# Editing an antibody against a winged helix-turn-helix domain

The surface this antibody covers is part helix and part loop. The helices present arginines, a lysine and a glutamate, while the neighbouring loops offer prolines, small residues and exposed backbone. It belongs to a winged helix-turn-helix domain-containing protein from Eubacteriales.

Target sequence: MWGIELHTNSEISLARQIFLSLRKRILTGEILPGEPLPSTRELAKGLGTSRNTVCDAYDMLLTEGFIISRQGAPSRVAEGLHMIPGSTGSTQNTEKPSP

Starting antibody Fv: VH: QVQLVQSGAEVKKPGASVKVSCKASGYTFTNYEISWVRQAPGQGLEWMGVIYSLGSTDYAQKLQGRVTMTTDTSTSTAYMELRSLRSDDTAVYYCARWDNYGTDVWGQGTTVTVSS VL: DIQMTQSPSSLSASVGDRVTITCRASEDIVRFLSWYQQKPGKAPKLLIYAGKKLLTGVPSRFSGSGSGTDFTLTISSLQPEDFATYYCQQDDDKATFGQGTKLEIK

Predicted complex (target, then binder):
């Protein structure tokens, strides 16, 4: 799902692996600003991991300003992120993700 | 306004199939999951399954093999088909919008009666 | 599938009473537990999600607590409009409702 591969024998926790993979896709423009992420249930099913592991990864993305969340709406990629070269996105601005 | 409108009541014989539709409006259909819940007369709520926003499904174990959930994104409509109907499938069937925070929008319900 | 057991099955209480309803999961569901209220002839209404988070517009007399396998819904001061059946639902893996608790006002 979204090309995320998880390695259970890695020094990096499953939650952090999900976080790093999604962060990279956001920064390269593979997931565009304003684009919704899957629900935590859907991603957990697709990755074969616990719902809590996905929730932890989404919390890391939220805390570092890569996504936004609101009650009654899916989590979405934050607006105004600085994109890495090679992105397919057309949006460019000088704002950085908020801590 | 966010709304789920279901198809009308159905009367079926044992062994038949039923397909209930659930038309969504007032939100971006492909951003949310649709779950299906039924309630037999005088009984509690029974979760039937979900169709996820990307199109995969999960079904309650007792219904596995008899239920199919689909969507048509061009019409913002979800469908639930239950096959090989039995008298104990008589219930009100609800579709509901499901997200990370639970089920916040419910359809009006569709009564399906299975009688010989 | 994860099984959910509610207690009690039914309950009678007076206006102003503190009411507690419990829900037990057959396995650890962390915090993925919701509470619903259903009045006769109506679709259920979500009250609480993630074990303790109150949905916008739900009165503050409703609260949720617990984690893991044991969860509690509390109504701190029962009102006449709280007559209903209450359901817990886990949504950690698929979803499963408890059997319901019918709350009757004396």
């Amino acid at each position: 799902m979204w090309g995320i591969e998880l390695h259970t024998n890695s020094e990096i926790s499953l939650a952090r692996q999900i976080f790093l993979s999604l962060r990279k896709r956001i920064l390269t423009g593979e997931i565009l600003p304003g684009e919704p992420l899957p629900s935590t249930r859907e991603l957990a099913k697709g990755l074969g991991t616990s719902r809590n592991t996905v929730c932890d990864a989404y919390d890391m993305l939220l805390t570092e300003g890569f996504i936004i969340s609101r009650q009654g709406a899916p989590s979405r990629v934050a607006e105004g992120l600085h994109m890495i070269p090679g992105s397919t996105g057309s949006t460019q601005n000088t704002e950085k993700p908020s801590p | 306004q966010v709304q789920l409108v279901q198809s009308g009541a159905e009367v079926k014989k044992p062994g038949a199939s039923v397909k209930v539709s659930c038309k969504a409006s007032g939100y971006t259909f492909t951003n949310y999951e649709i779950s299906w819940v039924r309630q037999a007369p005088g009984q509690g709520l029974e979760w039937m399954g979900v169709i996820y926003s990307l199109g995969s499904t999960d079904y309650a174990q007792k219904l596995q093999g008899r239920v199919t959930m689909t969507t048509d994104t061009s019409t913002s409509t979800a469908y639930m088909e239950l096959r090989s109907l039995r008298s104990d499938d008589t219930a009100v069937y609800y579709c509901a919008r499901w997200d990370n925070y639970g089920t916040d929008v419910w359809g009006q319900g569709t009564t399906v009666t299975v009688s010989s | 599938d994860i099984q959910m057991t509610q207690s009690p099955s039914s309950l009678s209480a007076s206006v102003g009473d503190r009411v507690t309803i419990t829900c037990r999961a057959s396995e650890d569901i962390v915090r993925f537990l919701s509470w619903y209220q259903q009045k006769p002839g109506k679709a259920p209404k979500l009250l609480i999600y993630a074990g303790k988070k109150l949905l916008t517009g739900v009165p503050s007399r409703f609260s949720g607590s617990g984690s893991g396998t044991d969860f509690t819904l509390t109504i701190s001061s029962l009102q006449p409009e709280d007559f209903a059946t209450y359901y817990c639902q886990q949504d950690d893996d698929k979803a499963t409702f408890g059997q319901g608790t019918k709350l009757e006002i004396k």

All structures here are computed, and each outcome is a prediction about binding rather than a measurement. Heavy- and light-chain residues carry the prefixes H: and L: and are numbered sequentially along each chain; target residues have no prefix. Each step edits the parent, the top-ranked design so far, and is compared with it.

## Step 1. L: phenylalanine 32 to valine

This edit ranks worse. In CDR-L1, L:Phe32 lies against Arg51, Asn52 and Cys55, and the shorter valine no longer reaches Cys55. Next door, L:Arg31 trades its hydrogen bond to Asn52 for a salt bridge with Asp56. The ring probably covers this helix more fully.

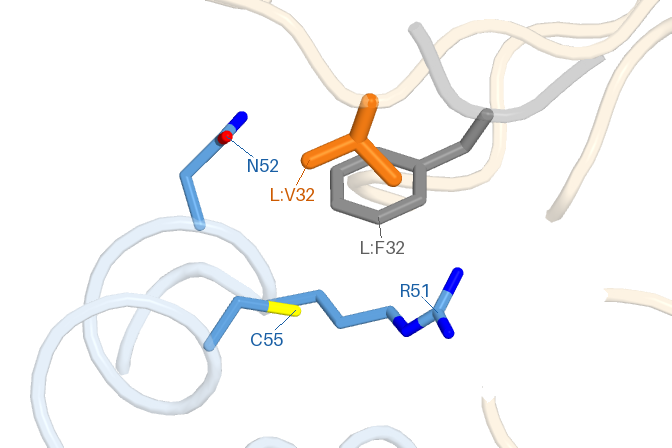
L: phenylalanine 32 to valine beside Arg51, Asn52 and Cys55, with the old side chain gray, the new one orange and target residues blue. These views use one predicted model apiece and draw its polar contacts as dashes; a bond that most other predictions lack is treated as absent in the text.

## Step 2. L: tyrosine 49 to phenylalanine

The ranking is about the same, and the parent stays. Framework residue L:Tyr49 only grazes Gln71. Phenylalanine sits more closely against it, while H:Tyr101 loses touch with Arg70. The hydroxyl seems dispensable.

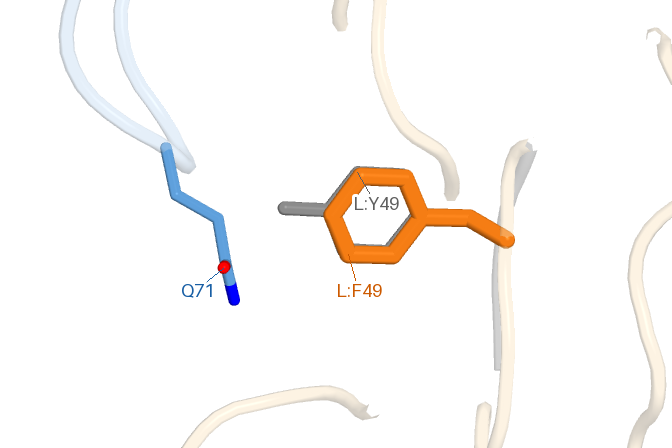
L: tyrosine 49 to phenylalanine, with Gln71.

## Step 3. H: tyrosine 52 to valine

Valine ranks far worse. H:Tyr52, in CDR-H2, rests across Arg41, Glu42 and Lys45, whose long side chains offer carbon surface to a flat ring. The variant cannot be placed reliably on the target, so the likely cause, too little bulk, is inferred from the parent alone.

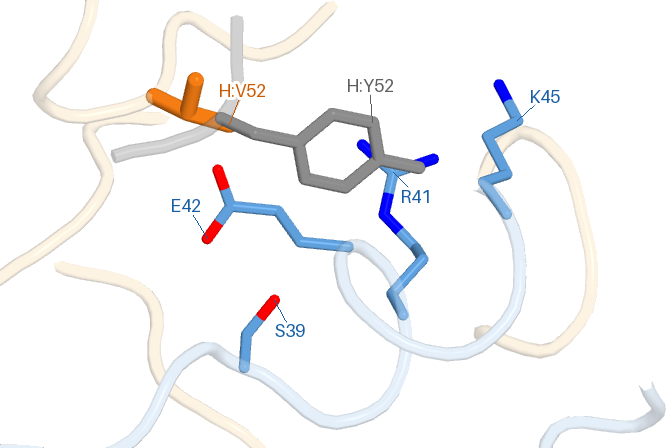
H: tyrosine 52 to valine, with Ser39, Arg41, Glu42 and Lys45.

## Step 4. H: asparagine 100 to aspartate

The variant ranks better and becomes the parent. H:Asn100, in CDR-H3, touches Ser39 and hydrogen-bonds to the side chain and backbone of Thr40. Aspartate keeps these contacts, nestles against Thr40 and forms a salt bridge with Arg51, replacing a backbone hydrogen bond to that residue. Nearby, H:Asp99 gains contact with Gly72 and Ala73. Adding negative charge beside an arginine, with little change in shape, plausibly explains the gain.

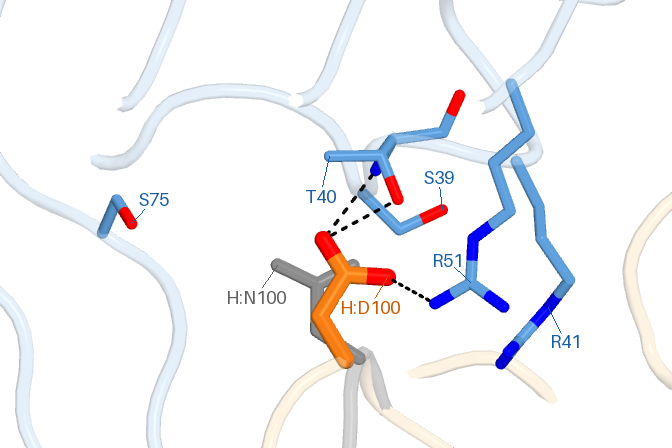
H: asparagine 100 to aspartate, with Ser39, Thr40, Arg41, Arg51 and Ser75.

## Step 5. H: tyrosine 52 to lysine

With lysine, the design ranks far worse. No dependable model of the complex emerges. Although lysine could in principle pair with Glu42, it lacks the ring's broad face and would bring positive charge close to Arg41 and Lys45.

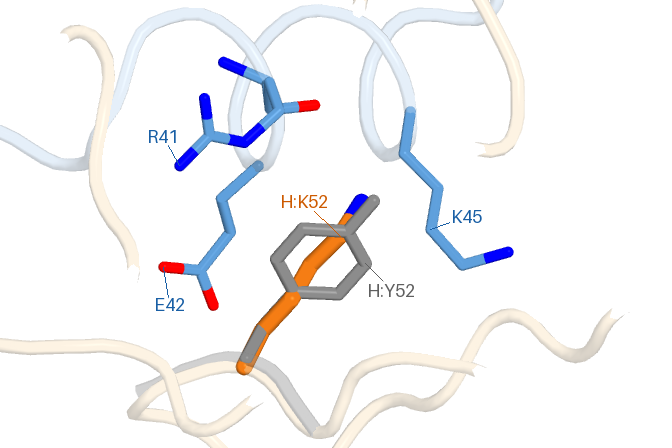
H: tyrosine 52 to lysine, with the variant laid onto the earlier design's pose beside Arg41, Glu42 and Lys45.

## Step 6. H: aspartate 58 to asparagine

The amide ranks worse. H:Asp58, in CDR-H2, forms a salt bridge with Lys45, whereas neutral asparagine merely touches it. Farther off, H:Tyr101 and L:Thr56 lose hydrogen bonds to Ser75 and Gln71. The missing charge is the most direct explanation.

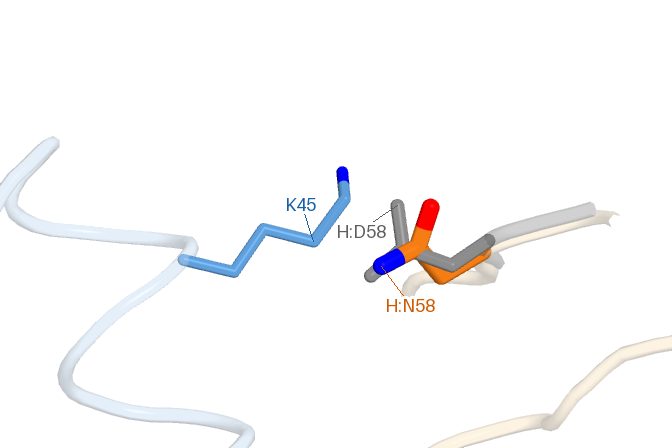
H: aspartate 58 to asparagine, with Lys45.

## Step 7. H: asparagine 31 to tryptophan

Tryptophan ranks better and is carried forward. In the parent, H:Asn31 of CDR-H1 meets only Pro74, while the indole spans Pro36, Pro74 and Arg76. Prolines and arginines make good partners for aromatic rings, so wider coverage probably helps. CDR-H3 contacts also shift, with H:Asp100 regaining the backbone hydrogen bond to Arg51.

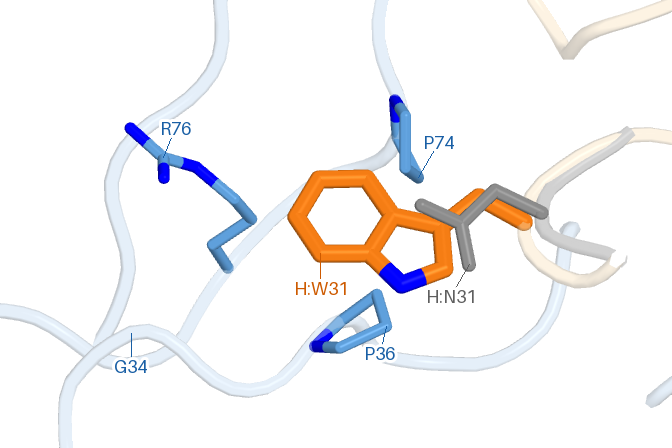
H: asparagine 31 to tryptophan, with Gly34, Pro36, Pro74 and Arg76.

## Step 8. L: phenylalanine 32 to arginine

This design ranks far worse. Arginine still reaches Cys55 and hydrogen-bonds to Asn52, but L:Arg31 loses its own bond to Asn52. Where the ring lay against Arg51, two positive charges now sit close together. Repulsion may be why the drop exceeds valine's.

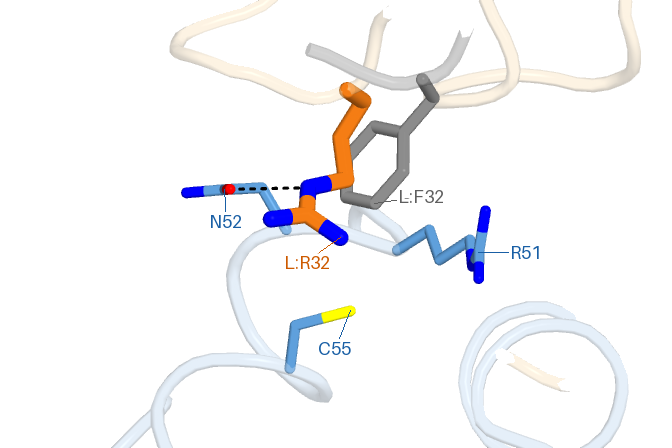
L: phenylalanine 32 to arginine, with Arg51, Asn52 and Cys55.

## Step 9. H: tryptophan 31 to valine

The smaller residue ranks worse, so tryptophan stays. Valine touches both Pro36 and Pro74 but falls short of Arg76. Like asparagine, it seems too small to cover the whole patch.

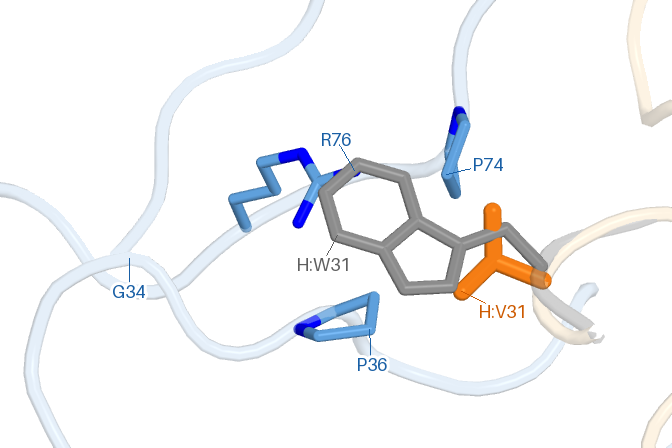
H: tryptophan 31 to valine, with Gly34, Pro36, Pro74 and Arg76.

## Step 10. L: aspartate 91 to tryptophan

Here the result is a far worse rank. L:Asp91, in CDR-L3, forms salt bridges with both Arg41 and Arg51, and its backbone hydrogen-bonds to Arg51. The variant's position on the target is uncertain. Lost charge and added bulk could each be responsible, and this edit cannot separate them.

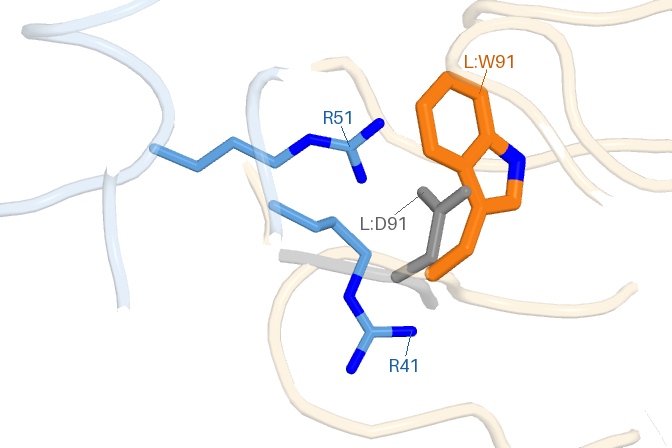
L: aspartate 91 to tryptophan, with Arg41 and Arg51.

## Step 11. H: tyrosine 52 to phenylalanine

Phenylalanine ranks level with the parent, which is retained. It covers Arg41, Glu42 and Lys45 just as tyrosine does. Set beside valine and lysine, this suggests that the ring matters and the hydroxyl adds little.

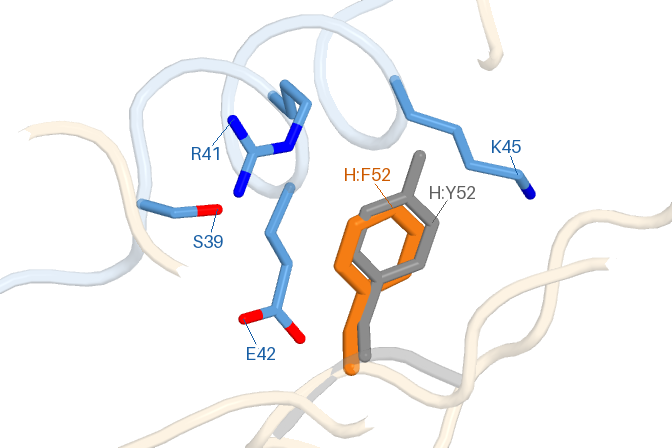
H: tyrosine 52 to phenylalanine, with Ser39, Arg41, Glu42 and Lys45.

## Step 12. L: leucine 55 to threonine

The rank hardly moves, and leucine remains. L:Leu55, in CDR-L2, leans on Gln71, which threonine only brushes. That contact appears to contribute little.

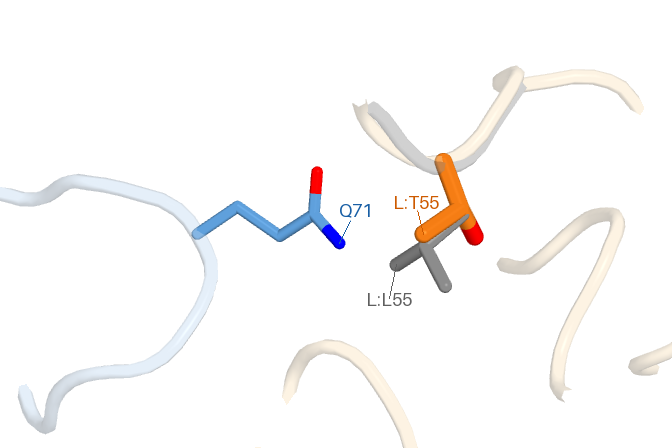
L: leucine 55 to threonine, with Gln71.

## Step 13. L: leucine 54 to valine

This variant ranks about the same and is set aside. L:Leu54, also in CDR-L2, just reaches Gln71, and valine makes no lasting contact. L:Thr56 loses its hydrogen bond to Gln71 too, apparently at little cost.

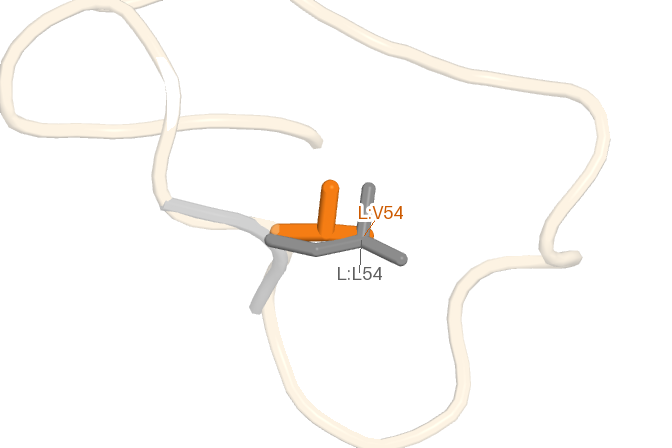
L: leucine 54 to valine, with no target residue near enough to draw.

## Step 14. H: glutamate 33 to lysine

Reversing the charge ranks far worse. H:Glu33, in CDR-H1, hydrogen-bonds to Ser39 and forms a salt bridge with Arg41, though it lies near the like-charged Glu42. The lysine variant yields no trustworthy binding arrangement. A long, positive side chain beside Arg41 probably costs more than any attraction to Glu42 returns.

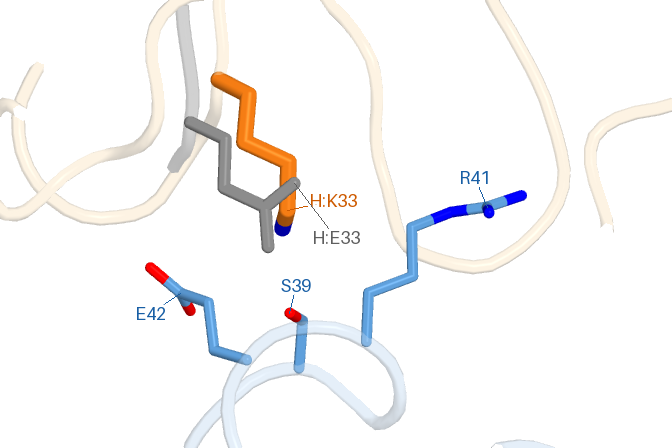
H: glutamate 33 to lysine, with Ser39, Arg41 and Glu42.

## Step 15. H: tyrosine 32 to leucine

Leucine ranks about even with tyrosine, so the parent is unchanged. H:Tyr32, in CDR-H1, lies along Gly72, Ala73 and Pro74 and hydrogen-bonds to the Gly72 backbone. Leucine keeps only Ala73 and Pro74. However, H:Arg97 now touches Gly72 and H:Asp99 bonds to its backbone, which may compensate.

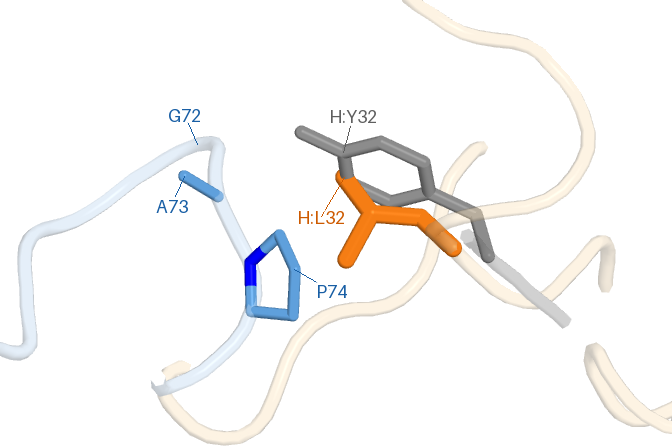
H: tyrosine 32 to leucine, with Gly72, Ala73 and Pro74.

## Step 16. H: glutamate 33 to aspartate

The shorter acid ranks better, giving a new parent. Aspartate keeps the hydrogen bond to Ser39 and remains near Glu42, but loses the salt bridge with Arg41. The contacts do not explain the gain. Perhaps a less flexible side chain holds Ser39 at lower cost, while L:Asp91 still pairs with Arg41.

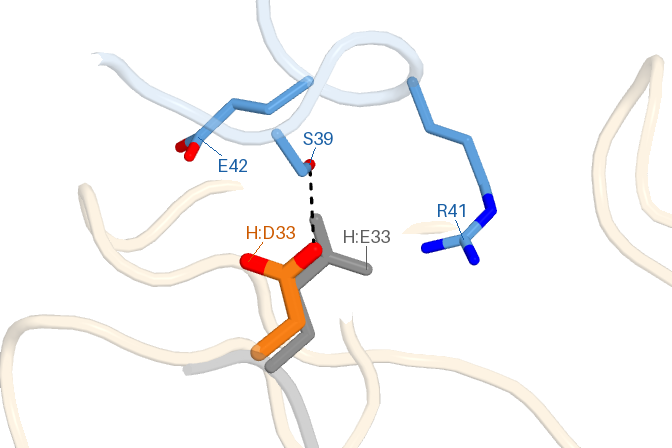
H: glutamate 33 to aspartate, with Ser39, Arg41 and Glu42.

## Step 17. H: tyrosine 52 to serine

Serine ranks far worse. It leaves Arg41 and Lys45 and scarcely reaches Glu42. Its neighbours slip as well: H:Asp33 loses Ser39, H:Ser53 loses its backbone hydrogen bond to Glu42, and H:Leu54 loses Met1. New contacts with Arg51 and Asp59 do not make up for this, suggesting that the ring also steadies the surrounding interface.

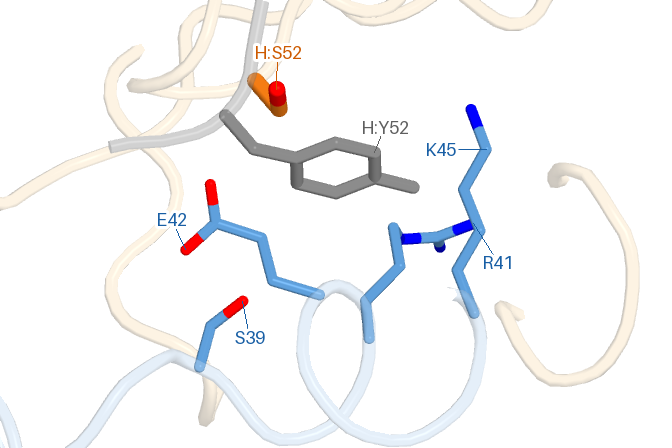
H: tyrosine 52 to serine, with Ser39, Arg41, Glu42 and Lys45.

## Step 18. H: tyrosine 101 to tryptophan

The ranking is essentially unchanged, and tyrosine is kept. H:Tyr101, in CDR-H3, rests on Arg70 and Gln71. Tryptophan extends to Gly72 and adds hydrogen bonds to the backbone of Arg70 and Ala73. Why these extra contacts bring no predicted benefit is unclear.

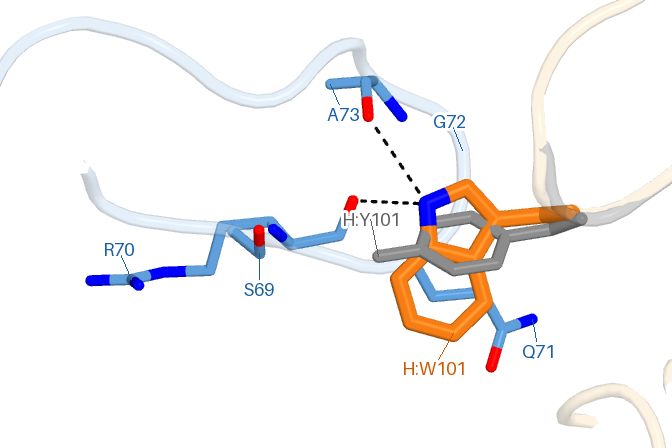
H: tyrosine 101 to tryptophan, with Ser69, Arg70, Gln71, Gly72 and Ala73.

## The resulting design

The best design overall carries H: asparagine 31 to tryptophan, H: glutamate 33 to aspartate and H: asparagine 100 to aspartate. It ranks far better than the start, and its interface is predicted with confidence.

Final antibody Fv: VH: QVQLVQSGAEVKKPGASVKVSCKASGYTFTWYDISWVRQAPGQGLEWMGVIYSLGSTDYAQKLQGRVTMTTDTSTSTAYMELRSLRSDDTAVYYCARWDDYGTDVWGQGTTVTVSS VL: DIQMTQSPSSLSASVGDRVTITCRASEDIVRFLSWYQQKPGKAPKLLIYAGKKLLTGVPSRFSGSGSGTDFTLTISSLQPEDFATYYCQQDDDKATFGQGTKLEIK

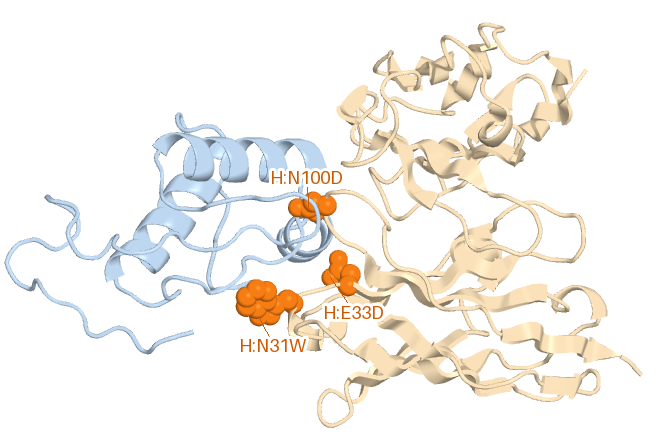
The whole final complex, with the target pale blue, the binder pale orange and side chains that differ from the start as orange spheres.

## What this target wants from a binder

The predictions favor acids facing the target's basic helical residues: H:Asp100 at Arg51, L:Asp91 between Arg41 and Arg51, and H:Asp58 at Lys45. At H:33, beside Ser39, they prefer aspartate to glutamate.

They also favor aromatic rings over broad patches: tyrosine or phenylalanine at H:52 across Arg41, Glu42 and Lys45, phenylalanine at L:32 against Arg51, Asn52 and Cys55, and tryptophan at H:31 over Pro36, Pro74 and Arg76. Around Gln71 and Gly72, the edits tried make little difference either way.

The changes to avoid, by these predictions, are shrinking those rings, replacing the acids at H:58 or L:91, and putting positive charge near Arg41 or Arg51.